# Fitting a nanobody to an anti-sigma regulatory factor

A phenylalanine stands on a helix of this anti-sigma regulatory factor from Paenibacillaceae, with arginines nearby and a tryptophan on a neighbouring helix. Our binder is a nanobody directed at that patch. Every structure and change in binding described here is computed, and none is measured.

Target sequence: MEMELFNISRLSDAIYARQRGREMAKEIGFGIVDQTRIAFTISELTNSTATMHEMSHLMIGRLESEKGEAGIELTLVGEDNCFLDLELKWIAVWSEEWDITVNRKRGTCFSLRKWIPLPYGMETTSMKMQHFALGEE

Starting nanobody: EVKLVESGGGLVQPGGSLRLSCAASGSTFILDLMGWYRQTPGKQRDLVADITIKGSKIYGDSVKGRFTISRDNTKNTVYLQMNSLKPEDTAVYYCYGARFRGGDYWGQGTQVTVSS

Predicted starting complex, target first:
Amino acid sequence: MEMELFNISRLSDAIYARQRGREMAKEIGFGIVDQTRIAFTISELTNSTATMHEMSHLMIGRLESEKGEAGIELTLVGEDNCFLDLELKWIAVWSEEWDITVNRKRGTCFSLRKWIPLPYGMETTSMKMQHFALGEE
Amino acid sequence: EVKLVESGGGLVQPGGSLRLSCAASGSTFILDLMGWYRQTPGKQRDLVADITIKGSKIYGDSVKGRFTISRDNTKNTVYLQMNSLKPEDTAVYYCYGARFRGGDYWGQGTQVTVSS
């Protein structure tokens, strides 16, 4: 499974996406804490559109790095007004946990990526810091 | 420091009920997520149920319809009502809590044993 699309317009959509995201994280191989935090992040990404009766789209995708690291990507696409509030909140709150890309064009708002580290701890801090430092567009 | 304190575990017959409680002490904030995990020897912890501060709930497949999670945000406390207990529900049950901005907390665990 490469990517799953979720249309979010009410609370039940957000709850379903949260549960599917947890299941996908488990299938990818994330540990139980990360499964829970990924699900929690999905809930926070979709909450404003679900409660304000706005339409948004959440894409959940599997990633693989050049080194073979498995990962997950959450991409929220929605209407203009929800993007501004989410952008400020997400940049301030999630940057320590997620690799974040911000797209300011209509139709794509945030992409968040999380990785499973290599078995022997071969990851470098500079690679993760470089991703955080590269705010696109 | 935030501490999660579980209560309500014990020995019960098959078909019986137990109610677990977990209170977060030492916190000046309400946890955004609280829940329950369980572990049997030699296996990883499995999700039993969790609930967000806004009341959104998830259950593990094996407990749907039998267990009910709830929370009291004014007491920073999560509850698990366990009905129709089966021997396979025997495990150590761990309280879990999380903040939106990092911070994960685990309880010490409470033993639940379902046997005649």

Numbering runs sequentially along each chain, not by an antibody scheme. At the start, binder D32 and F100 lie against that phenylalanine, target F40, while binder D50 pairs with target R18 and R22. Each trial is built on, and compared with, the best design so far.

## D50Q, I58E and G103Y

What happens with D to Q at position 50, I to E at 58 and G to Y at 103? The trio is predicted to be severely damaging, and no reliable complex emerges. Glutamine cannot reproduce D50's salt bridges to the target arginines, but I58 also lay against target R18 and Q19, and G103 grazed R37, so blame cannot be assigned.

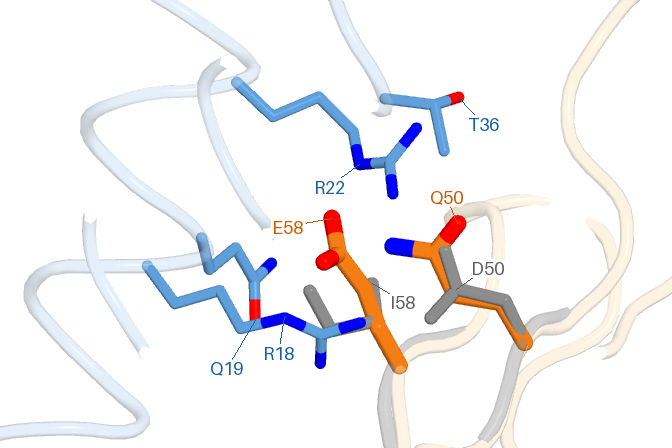
I58E and D50Q overlaid on the earlier pose near target R18, Q19, R22 and T36, with old side chains gray, new ones orange and target residues blue. The close-ups each come from a single predicted structure, whose polar contacts are dashed; some don't hold up in repeat predictions, and the text doesn't count them.

## K57Y

Does K to Y at position 57, in CDR2, help? Predicted affinity is higher, and the swap is kept. Both side chains only brush target I15 and R18. Elsewhere, binder L33 reaches target F40, while binder S56 loses its hydrogen bond to R18 and D104 its salt bridge to R37. These contacts leave the gain unexplained, though removing a positive charge near R18 may help.

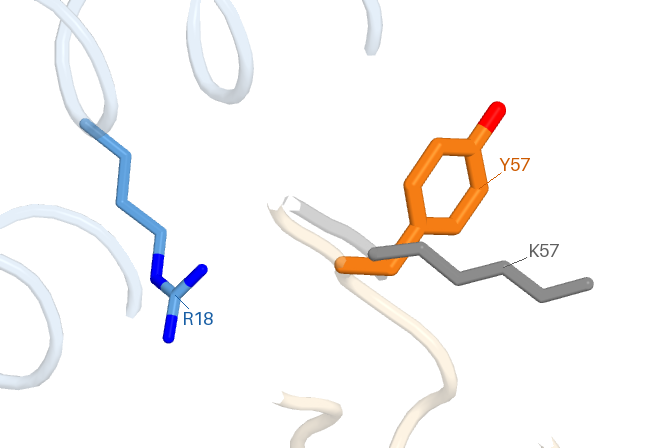
K57Y beside target R18.

## I58F, Y96K and D104N

How about I to F at position 58, Y to K at 96 and D to N at 104? Together they are predicted to be strongly deleterious, leaving the binding arrangement uncertain. Binder Y96 had rested on target T36, and D104 grazed V33. Added bulk at 58 or a more positive CDR3 near target R37 could be responsible.

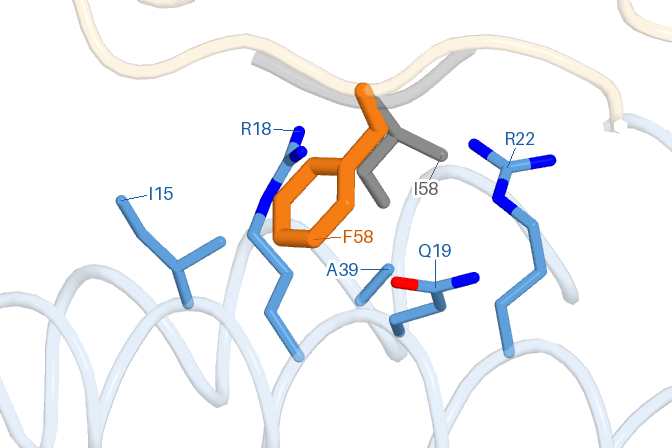
I58F overlaid on the earlier pose near target I15, R18, Q19, R22 and A39.

## R101Y

What does R to Y at position 101, in CDR3, do? It is predicted to be neutral and is not kept. Either side chain leans on target V93, suggesting that this contact needs no charge. Binder D104 regains its salt bridge to target R37, while D50 loses its own to R22.

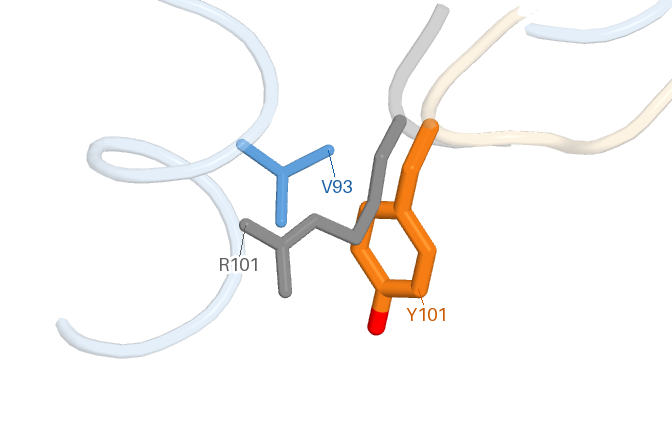
R101Y beside target V93.

## L33F, T52G and Y96F

Next, what of L to F at position 33, T to G at 52 and Y to F at 96? Predicted affinity is far lower, with no dependable placement of the nanobody. Binder L33 and T52 both touched target F40, and Y96 touched T36. Enlarging one neighbour of F40 while removing another may spoil the fit.

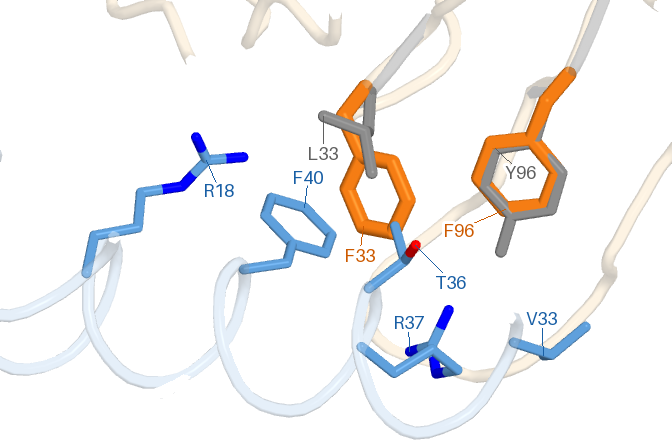
L33F and Y96F overlaid on the earlier pose near target R18, V33, T36, R37 and F40.

## A98D and F100D

Can CDR3 take A to D at position 98 and F to D at 100? The pair is predicted to be very damaging, and the complex cannot be modelled with confidence. Binder A98 only skimmed target R37, but F100 nestled among F40, E44, W90, V93 and W94. A carboxylate probably suits that largely hydrophobic patch poorly.

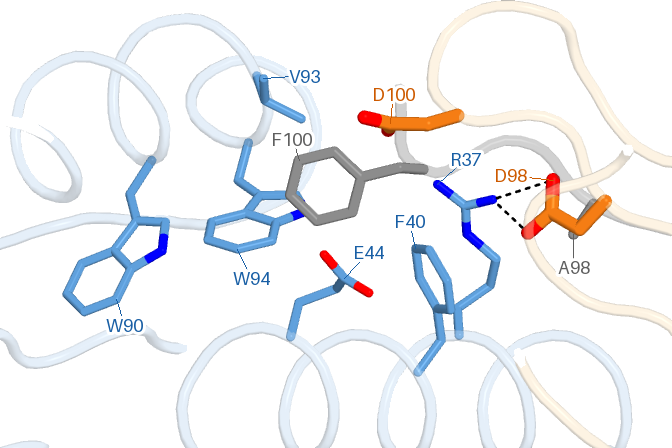
F100D and A98D with target R37, F40, E44, W90, V93 and W94.

## K54R and I58D

What follows from K to R at position 54 and I to D at 58? The pair is predicted to be advantageous, and both carry forward. Where lysine grazed target N47, arginine rests against it and pairs with E44. Aspartate keeps isoleucine's contact with target Q19 and forms a salt bridge to R22. Binder Y57's backbone also bonds to target R18. Matching charges plausibly helps, though neither swap is isolated.

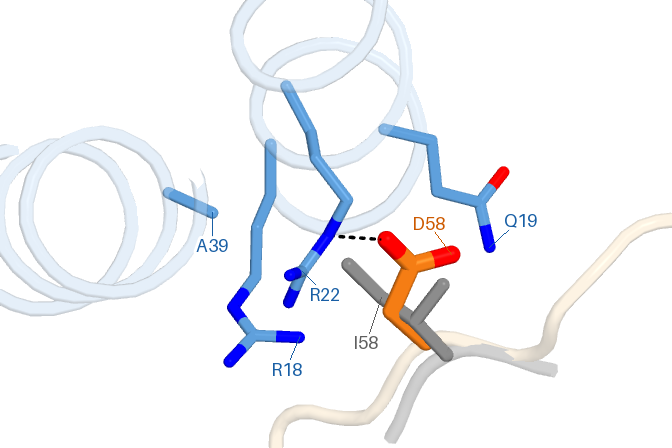
I58D near target R18, Q19, R22 and A39.

## T52Q and S56T

How does CDR2 respond to T to Q at position 52 and S to T at 56? Predicted affinity is lower, so both are set aside. Glutamine retains the contact with target F40 and adds hydrogen bonds to R18 and S43, while position 56 switches its bond from S43 to N47. Extra hydrogen bonds do not guarantee improvement.

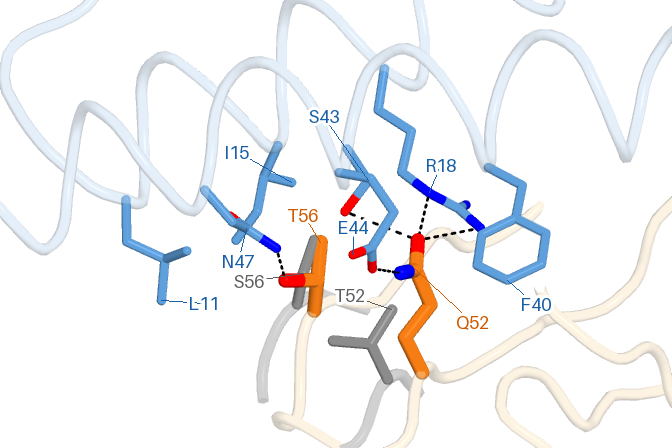
T52Q and S56T near target R18, F40, S43, E44 and N47.

## T52Q and G103D

Suppose T to Q at position 52 comes with G to D at 103 instead? This is predicted to be strongly deleterious, and no trustworthy complex results. Binder G103 had no lasting target contact, so its loss may matter through the shape of CDR3, since glycine permits unusual backbone angles.

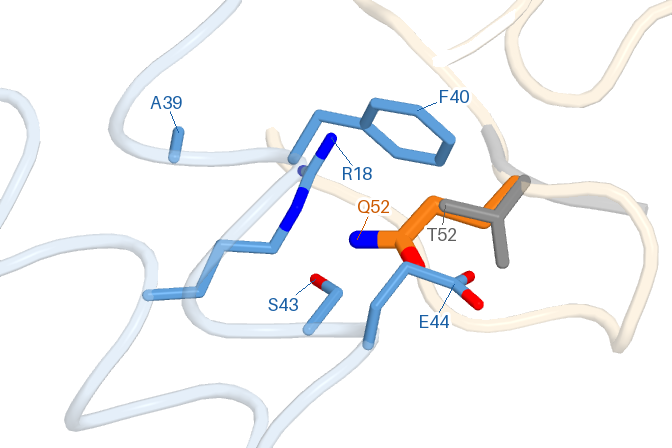
T52Q overlaid on the earlier pose near target R18, A39, F40, S43 and E44.

## S56Y and D58W

What about S to Y at position 56 and D to W at 58? Predicted affinity falls sharply. Tyrosine spreads over target L11, A14, S43 and N47, bonding to N47 instead of S43. Tryptophan touches target Q19 but gives up the R22 salt bridge, and binder Y57 loses its backbone bond. The large rings may displace CDR2.

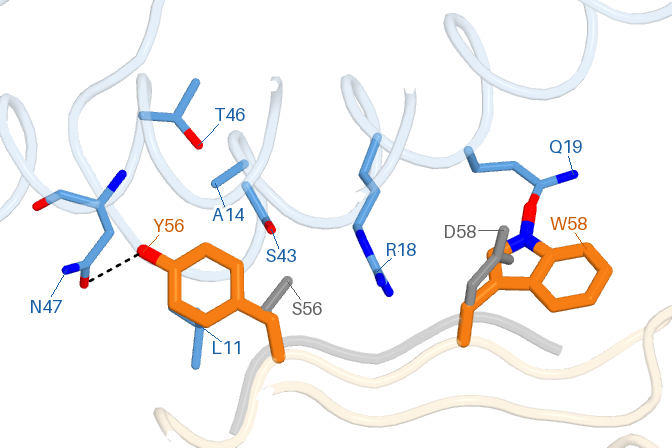
S56Y and D58W near target L11, A14, Q19, S43 and N47.

## T52D and R54G

How do T to D at position 52 and R to G at 54 fare? They are predicted to be tolerated, without gain, and are not kept. Aspartate stays against target F40, pairs with R18 and bonds to S43, while glycine abandons E44 and N47. Gains and losses may cancel.

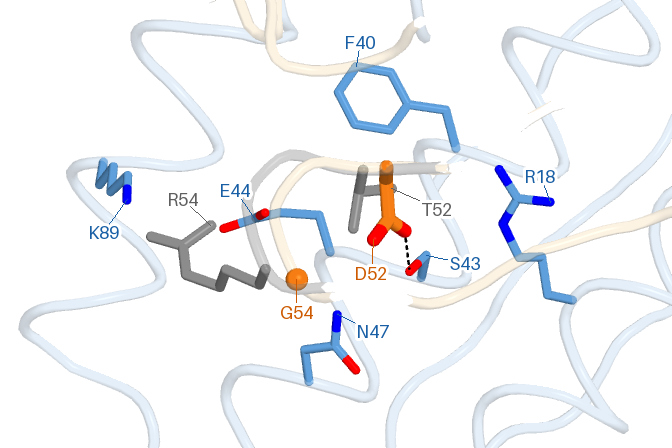
T52D and R54G near target R18, F40, S43, E44 and N47.

## T52Q

And T to Q at position 52 alone? It is predicted to be damaging. Glutamine still touches target F40 and bonds to R18, S43 and E44, but binder Y57 loses its backbone bond to R18. In this setting, the new bonds may not repay the cost of burying a longer polar side chain.

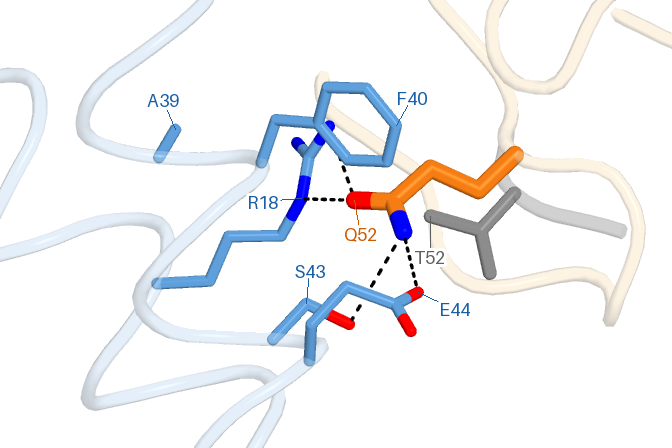
T52Q near target R18, A39, F40, S43 and E44.

## D50Y and D58M

What comes of D to Y at position 50 and D to M at 58? Predicted affinity is about the same, and the best design so far stands. The salt bridges to target R18 and R22 disappear. Instead, tyrosine meets target T36 and A39 and bonds to S43, while methionine lies along R18, Q19, R22 and A39. Close packing can apparently substitute for charge pairing here.

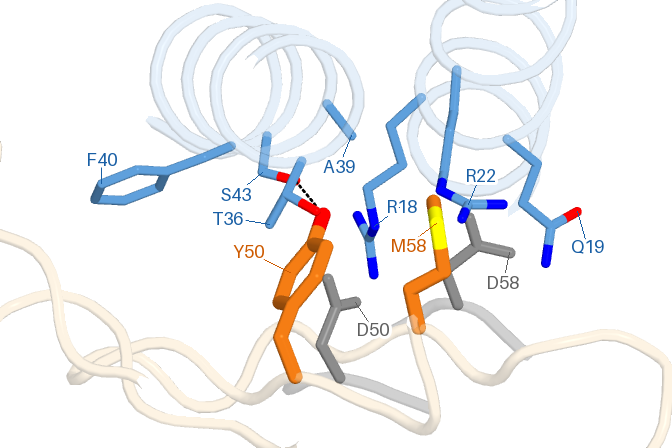
D58M and D50Y near target R18, Q19, R22, T36, A39 and S43.

## T52Q, S56T and A98Y

What if T to Q at position 52 and S to T at 56 are joined by A to Y at 98? The combination is predicted to be beneficial, and all three are kept. Where alanine skimmed target R37, tyrosine lies against R37 and F40. Binder Q52 bonds to target R18 and E44, T56 meets I15 and bonds to S43, and R101 pairs with E96. The first two swaps lowered predicted affinity without Y98, so it makes the difference, probably by filling space beside F40.

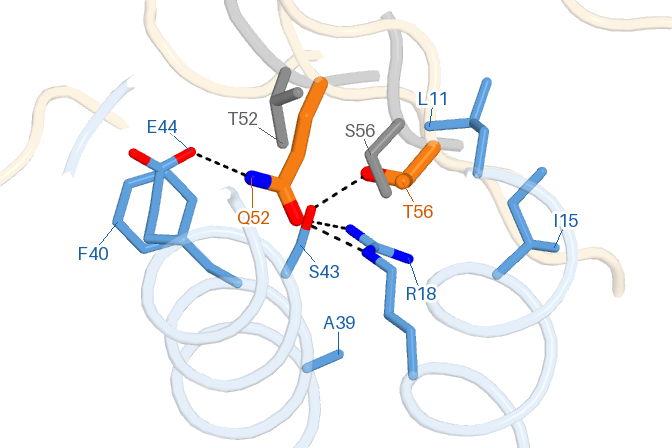
T52Q and S56T near target I15, R18, F40, S43 and E44.

## D104S

What is the effect of D to S at position 104? Predicted affinity is much lower. The salt bridge to target R37 gives way to glancing contacts with V33 and R37, and binder R54 and T56 lose contacts too. Negative charge probably matters here, although an earlier design improved while losing this bridge, so D104 may also support the loop.

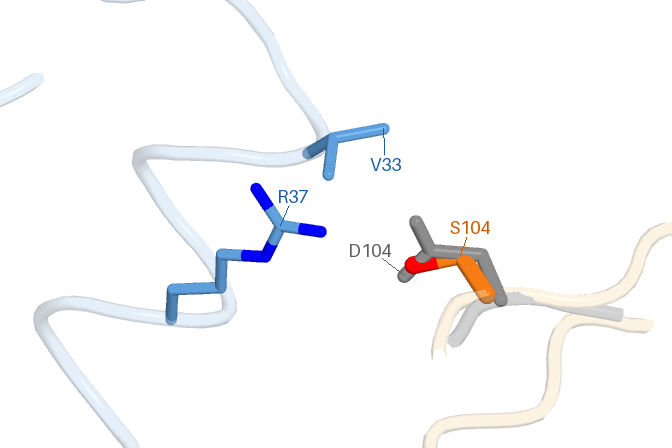
D104S beside target V33 and R37.

## What this target wants

The best design overall carries T52Q, K54R, S56T, K57Y, I58D and A98Y. Its modelled interface is confident, and its predicted affinity is far higher than at the start.

Final nanobody: EVKLVESGGGLVQPGGSLRLSCAASGSTFILDLMGWYRQTPGKQRDLVADIQIRGTYDYGDSVKGRFTISRDNTKNTVYLQMNSLKPEDTAVYYCYGYRFRGGDYWGQGTQVTVSS

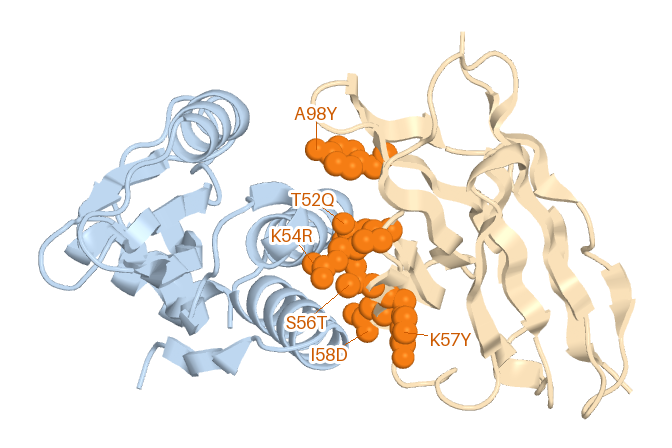
The final complex, with the target pale blue, the binder pale orange and changed side chains as orange spheres.

The predictions favor surrounding target F40 with binder L33, Y98 and F100, the last also reaching target V93 and W94. They favor aspartate at binder 104 facing target R37, and aspartates at 50 and 58 facing R18 and R22, though tyrosine and methionine together serve about as well there. Tyrosine is preferred to lysine at binder 57, and position 101 accepts arginine or tyrosine. Binder Q52 and T56 are favored only in the company of Y98.

The clearest swap to avoid is D to S at position 104. Evidence from combined swaps also argues against acids at binder 98 and 100, large rings at 58, and replacing Y96 or G103.